Antibody mutations against a beta-1,3-glucan-binding protein

The target is the CBM39 carbohydrate-binding domain of the beta-1,3-glucan-binding protein from the moth Hyphantria cunea.

Target sequence: YQVPQVTVQALKPRGFKASIPDSPSVSLFVFQGNINRAISKSDIGTISGEILKAKDGRWTFEDPNVELKVGDVVNYYVVVVSNRGGYIKDNLSFTVSALED

The binder is an antibody Fv, with residues numbered sequentially along each chain.

Starting sequences: VH: QITLKESGPTLVKPTQTLTLTCTVSGFLVSNWGVHWIRQPPGKALEWLGVIWRDGDKDYNAAFMSRLTITKDNSKNQVVLTMNNMDPVDTATYYCARSLFFADYFIYWGQGTLVTVSS VL: DIQMTQSPSSLSASVGDRVTITCKASQDISNELAWYQQKPGKAPKLLIYDASKRATGVPDRFSGSGYGTDFTFTISSLQPEDIATYFCQQYYDKPLTFGQGTKLEIK

Structure prediction before any mutation:
Amino acid sequence: YQVPQVTVQALKPRGFKASIPDSPSVSLFVFQGNINRAISKSDIGTISGEILKAKDGRWTFEDPNVELKVGDVVNYYVVVVSNRGGYIKDNLSFTVSALED
Amino acid sequence: QITLKESGPTLVKPTQTLTLTCTVSGFLVSNWGVHWIRQPPGKALEWLGVIWRDGDKDYNAAFMSRLTITKDNSKNQVVLTMNNMDPVDTATYYCARSLFFADYFIYWGQGTLVTVSS
Amino acid sequence: DIQMTQSPSSLSASVGDRVTITCKASQDISNELAWYQQKPGKAPKLLIYDASKRATGVPDRFSGSGYGTDFTFTISSLQPEDIATYFCQQYYDKPLTFGQGTKLEIK
């Protein structure tokens, strides 16, 4: 198993989403991120969550209250647990170029 | 919300076996390791061991000869078994969950006091 | 095993005082040290991790510093609700080990 490309969105007037496609073997999706600050896999992110179930074919973390602006950088890592083990994708970043509806 | 809760007997006689159950909610023991940590009255916390998501275990060598940690993924429970209890084993017993890659603890059970006495 | 030696064992201070507690590891643990607050009859609460990082929701008056073997925990202006026992934990190597604690009282 390899962690798929993470889809990230900054929302208006506020909110953030990060998601991956569902796979039959996946049982947990974890998102850990910081805004305009570095993050390592030993860190608790200021925007973070654990997703226990897929919905509509995706594992989606959402923080509806976080406010982002154009130029903000979300530095993050994700963990995916499958029936074959835990997998990390770290050293990821997302620069907000636009806010989406 | 993530919760852990310890349950089991509060009084055990010397030489008896202690069995404690940690029941978790808000996460699955099939996805996360669960640690056991105890605190004798007025003393430092002592790490006992961990059972990982895949069932692998690490034990503190000081307790390893009489300690077993098991789990039941279907019940979302982790079980501590400690043989040959002694009055010095009187302590509050906690189950706890760390981060995925760092063994410091955000989520703790409320603890259960186990008294070992004749 | 890595021993964590904490000092002082108890401390009495006034509201508004700066409080400093130290923790010494018996070997180099890099920055892999956490600080906890524990109130009577309660489970520990994480305050500081990686020696100097505040956990989410922890007030700014709590801080930590150090690297290697010598670590310091500071409350910059003591509040009445800060009455508790404070202790460090190393997570560099197993077994995980904890300091003996510092009982903090308001005089």

The site on the target combines strands carrying S27, L28, V30, E50, V79, V81, G85, G86 and I88 with loop residues that include S40 to I44 and R84. Below, antibody residues are marked heavy or light, and all others belong to the target. Nothing here was measured: structures and binding outcomes alike are computed predictions. Each step is compared with the parent sequence, the best design up to that point.

1. Heavy R53, in CDR-H2, rests against target V81 and G85. What does the mutation heavy R53Y do? Result: Predicted affinity increases greatly, and the mutant becomes the parent sequence. The tyrosine keeps both contacts and adds a hydrogen bond to the backbone of G86. Elsewhere, heavy L99 gains contact with S42 and heavy F101 with V79. This uncharged patch probably suits a neutral hydrogen-bonding side chain better than an arginine, which nearby R84 may also repel.

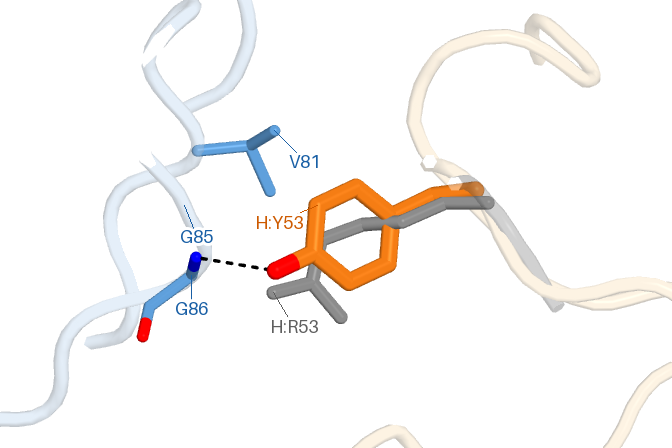
Heavy R53Y is shown with target V81, G85 and G86, with the old side chain in gray, the new one in orange and target residues in blue. Here and below, any dashes link polar atoms that lie close in one sampled model; only those that persist from model to model count as bonds in the text.

2. Heavy L28, in CDR-H1, makes no lasting contact with the target. How does heavy L28S fare? Result: It ranks worse, so the leucine stays. The serine makes no lasting contact either, while heavy L99 loses S42 and light K53 gains packing against D43. The leucine may help shape its loop, but the contacts give no clear explanation.

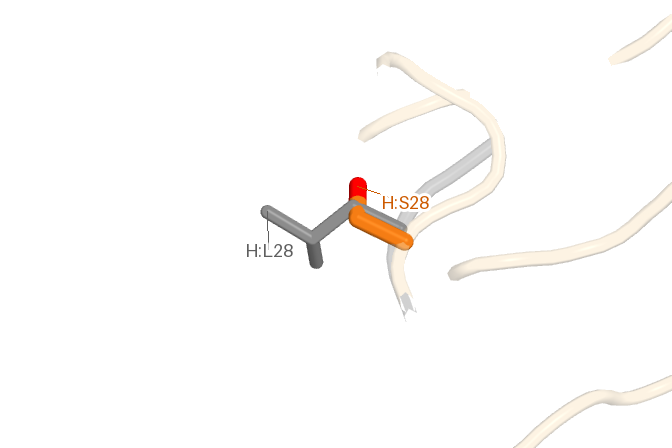
Heavy L28S is shown, with no target residue near enough to draw.

3. Heavy D103, in CDR-H3, also has no consistent partner on the target. What follows from heavy D103E? Result: The mutant is expected to be a stronger binder, and the parent sequence now carries heavy R53Y+D103E. Glutamate keeps the negative charge and adds a methylene group, still without engaging the target. The contacts do not explain the gain, though an effect on the loop's conformation is possible.

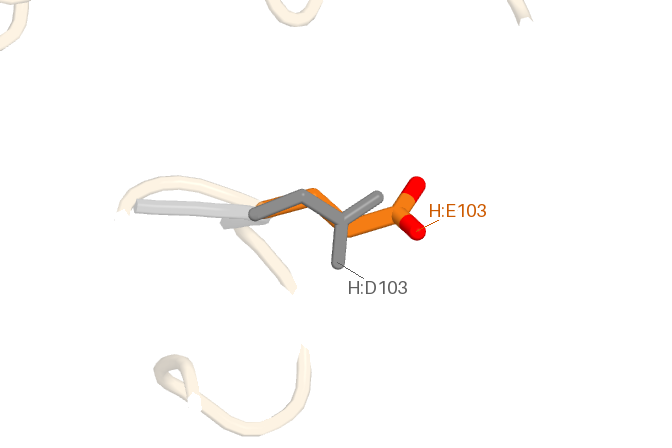
Heavy D103E is shown, with no target residue in drawing range.

4. With heavy E103 in place, heavy L28 still lacks a stable target contact. What does heavy L28S do in this background? Result: Predicted affinity decreases again, and the mutation is dropped. The serine finds no partner, and heavy L99 once more loses S42. The repeat suggests that the leucine supports the interface indirectly.

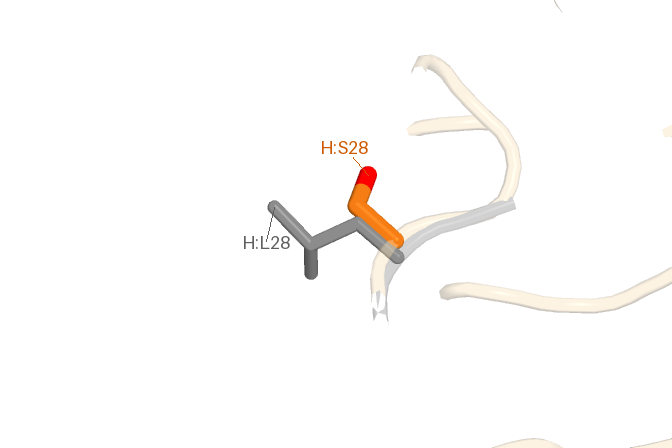
Heavy L28S is shown in this background, with no target residue close enough to appear.

5. Light K53, in CDR-L2, forms a salt bridge with target D43. How does light K53S compare? Result: It ranks far worse and is discarded. The antibody can no longer be placed reliably on the target, so new contacts cannot be read. Serine is probably too short to reach D43, and losing the positive charge may expose the repulsion between D43 and light D50.

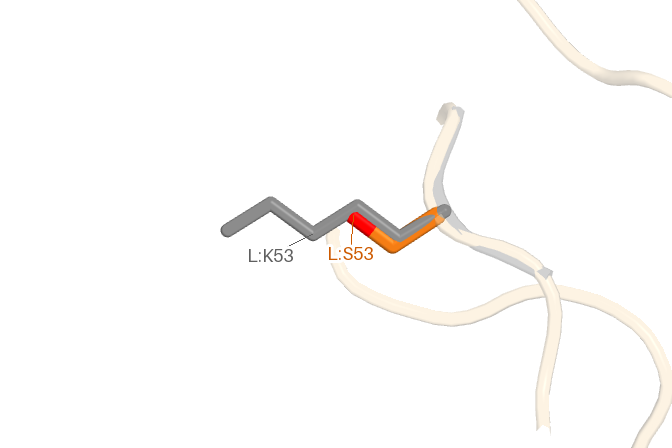
Light K53S is shown with the old binder overlaid on the new pose and no target residue near enough to draw.

6. Light Y49, a framework residue, lies against D43 and I44 and hydrogen-bonds to the I44 backbone. What is the effect of light Y49K? Result: A much weaker binder is expected, and the parent sequence stands. No dependable binding arrangement emerges. A flexible, charged lysine seems a poor substitute for a broad ring against this loop, even with an aspartate nearby.

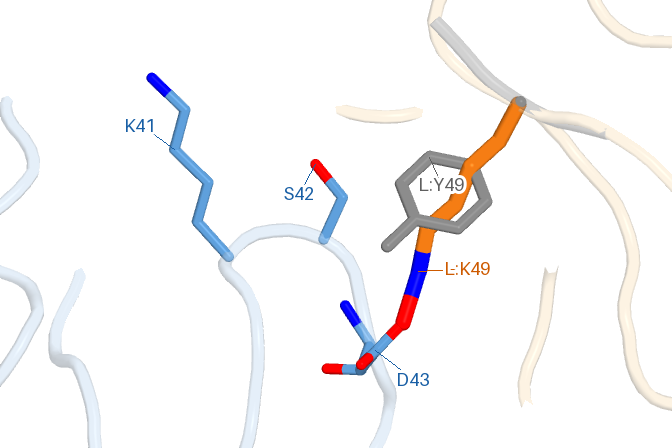
Light Y49K is shown with target K41, S42 and D43, the old binder overlaid on the new pose.

7. Light K53 still pairs with the charge of D43. What happens with light K53N? Result: Predicted affinity is about unchanged, and the parent sequence keeps its lysine. Asparagine replaces the salt bridge with a hydrogen bond to D43, while heavy L99 loses S42. Taken with step 5, this suggests that a polar group able to reach D43 matters more than a positive charge.

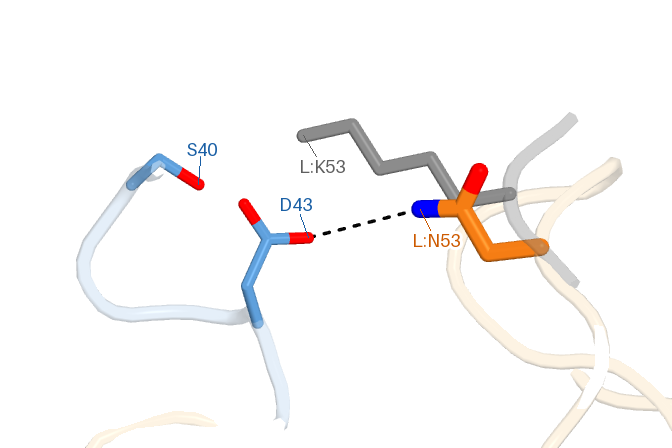
Light K53N is shown with target S40 and D43.

8. Heavy I106, in CDR-H3, sits against target I44. How does heavy I106F fare? Result: The design ranks far worse, so the isoleucine remains. Phenylalanine still touches I44, but heavy F100 exchanges G86 for target L28, and heavy F101 loses V79. The larger ring may fit poorly at the base of the loop, although these shifts alone need not explain the drop.

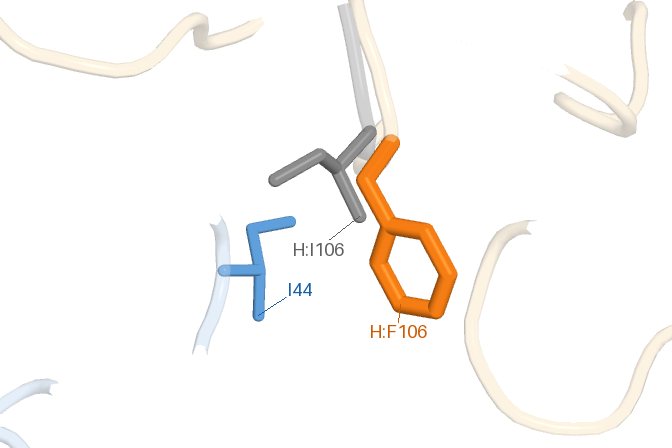
Heavy I106F is shown with target I44.

9. Heavy N31, in CDR-H1, hydrogen-bonds to both the side chain and backbone of S27 and nestles against target S27 and L28. What does heavy N31R do? Result: Predicted affinity decreases sharply, and the mutation is not kept. The antibody's position becomes uncertain. A compact amide probably provides a close hydrogen-bonding geometry that the long arginine cannot reproduce.

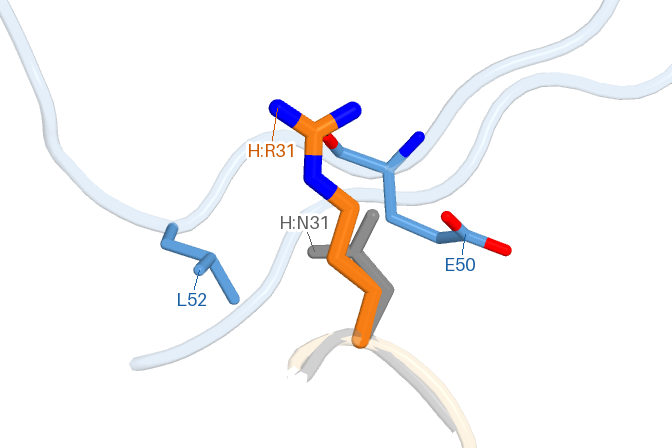
Heavy N31R is shown with target E50 and L52, the old binder superimposed on the new pose.

10. Heavy F100, in CDR-H3, covers V79, V81 and G86. What follows from heavy F100D? Result: The mutant is expected to be a far weaker binder and is set aside. Its modelled complex is too uncertain to interpret. Aspartate likely fails because it removes the ring's nonpolar surface and brings a charge to valines that cannot compensate for the water it would shed.

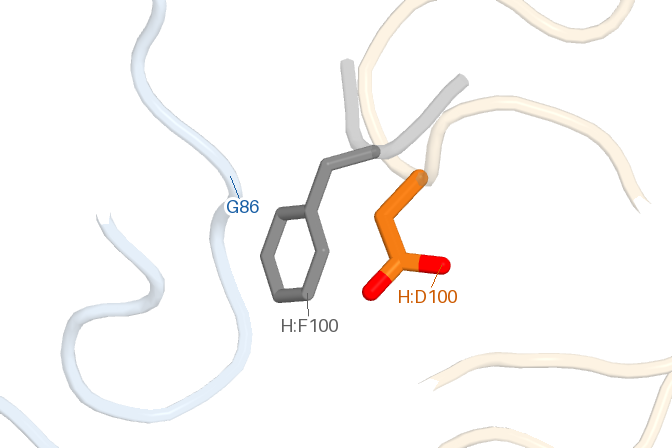
Heavy F100D is shown with target G86, the old binder overlaid on the new pose.

11. Heavy L99, also in CDR-H3, touches S42. How does heavy L99S compare? Result: It ranks much worse, leaving the parent sequence as it is. No trustworthy placement is found. One contact seems too little to account for so large a loss, so the leucine's bulk may also brace CDR-H3.

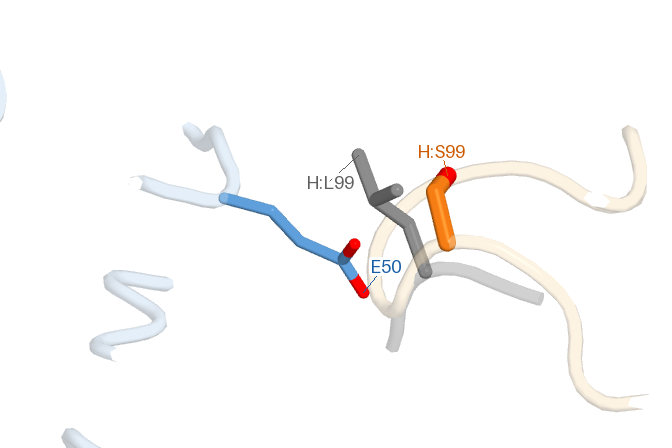
Heavy L99S is shown with target E50, the old binder superimposed on the new pose.

12. Heavy Y53 contacts V81 and G85 and hydrogen-bonds to the G86 backbone. What is the effect of heavy Y53Q? Result: Predicted affinity increases, and glutamine enters the parent sequence alongside heavy E103. It lies against R84 and hydrogen-bonds to that residue's backbone. Heavy D54 also gains contact with R84, heavy F100 trades G86 for target L28, and heavy F101 loses V79. The same two CDR-H3 shifts accompany the loss in step 8, so they are unlikely to decide either outcome. Tyrosine and glutamine both improve on arginine, which suggests that this position favors a neutral side chain bonded to the target backbone and needs no ring.

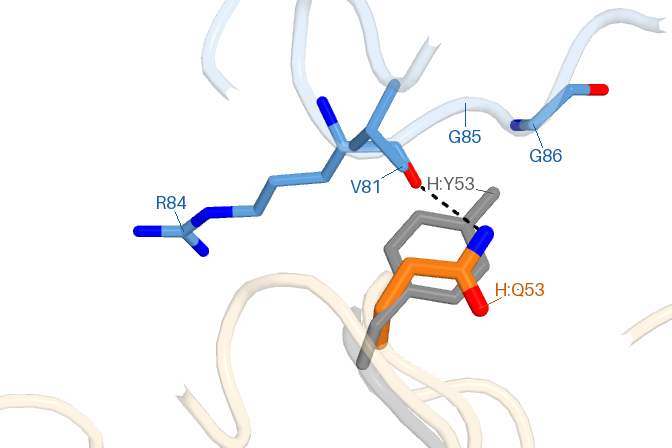
Heavy Y53Q is shown with target V81, R84, G85 and G86.

13. In this parent sequence, light Y49 rests against D43 alone. What happens with light Y49I? Result: A far weaker binder is predicted, so the tyrosine is retained. The antibody has no well-defined position on the target. Since both lysine and isoleucine fare badly, the position probably depends on tyrosine's flat ring, its hydroxyl or both.

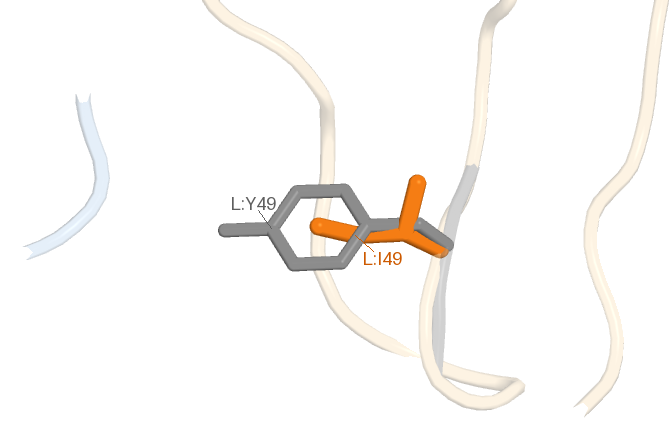
Light Y49I is shown with the old binder overlaid on the new pose and no target residue in drawing range.

14. Heavy A102, in CDR-H3, is tucked against S42. What does heavy A102L do? Result: The mutant ranks far worse and is not carried forward. Its binding geometry is unresolved. Heavy Y104 and light D50 also meet S42 in the parent sequence, so there may be room for a methyl group but not for leucine.

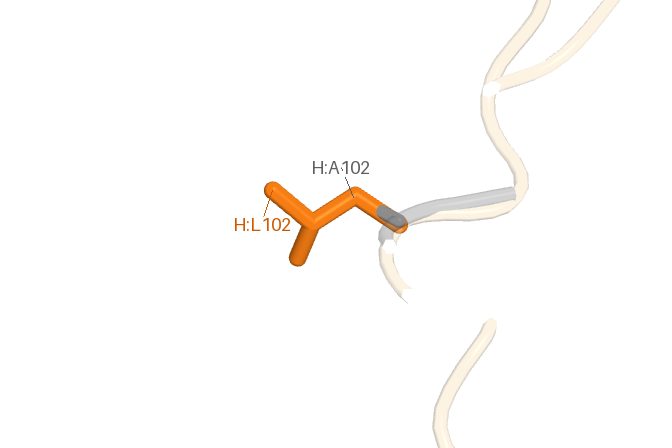
Heavy A102L is shown with the old binder superimposed on the new pose and no target residue near enough to draw.

The best design comes from step 12 and differs from the start by heavy R53Q+D103E. It ranks far better than the starting antibody, and its interface is predicted with confidence.

Final sequences: VH: QITLKESGPTLVKPTQTLTLTCTVSGFLVSNWGVHWIRQPPGKALEWLGVIWQDGDKDYNAAFMSRLTITKDNSKNQVVLTMNNMDPVDTATYYCARSLFFAEYFIYWGQGTLVTVSS VL: DIQMTQSPSSLSASVGDRVTITCKASQDISNELAWYQQKPGKAPKLLIYDASKRATGVPDRFSGSGYGTDFTFTISSLQPEDIATYFCQQYYDKPLTFGQGTKLEIK

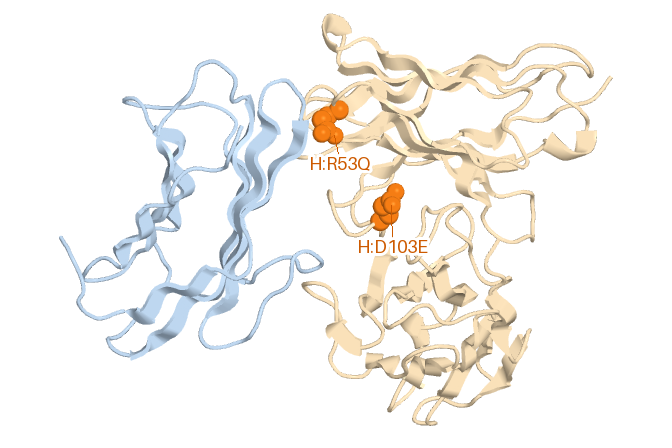
The whole final complex is shown with the target in pale blue, the binder in pale orange and the side chains of heavy R53Q+D103E as orange spheres.

On the target's strands, the predictions favor aromatic cover for the nonpolar side chains: heavy W32 on L28 and V30, heavy F100 on L28, V79 and V81, and heavy F101 on I88. Polar contacts flank these, with the short amide of heavy N31 at S27, a salt bridge from heavy R97 to E50, and a neutral hydrogen-bonding residue at heavy 53, where glutamine reaching the R84 backbone does best of those tried. The roles of heavy W32, R97 and F101 rest on modelled contacts alone.

Along the target loop from S42 to I44, the predictions favor a small residue at heavy 102, isoleucine at heavy 106, tyrosine at light 49, and a partner for D43 at light 53, either lysine or asparagine. They also favor leucine at heavy 28 and 99 and glutamate at heavy 103, despite little or no direct contact. They disfavor added bulk at heavy 102 or 106, arginine at heavy 31 or 53, an acidic side chain against the valines, loss of the light 49 ring, and serine at heavy 28, heavy 99 or light 53.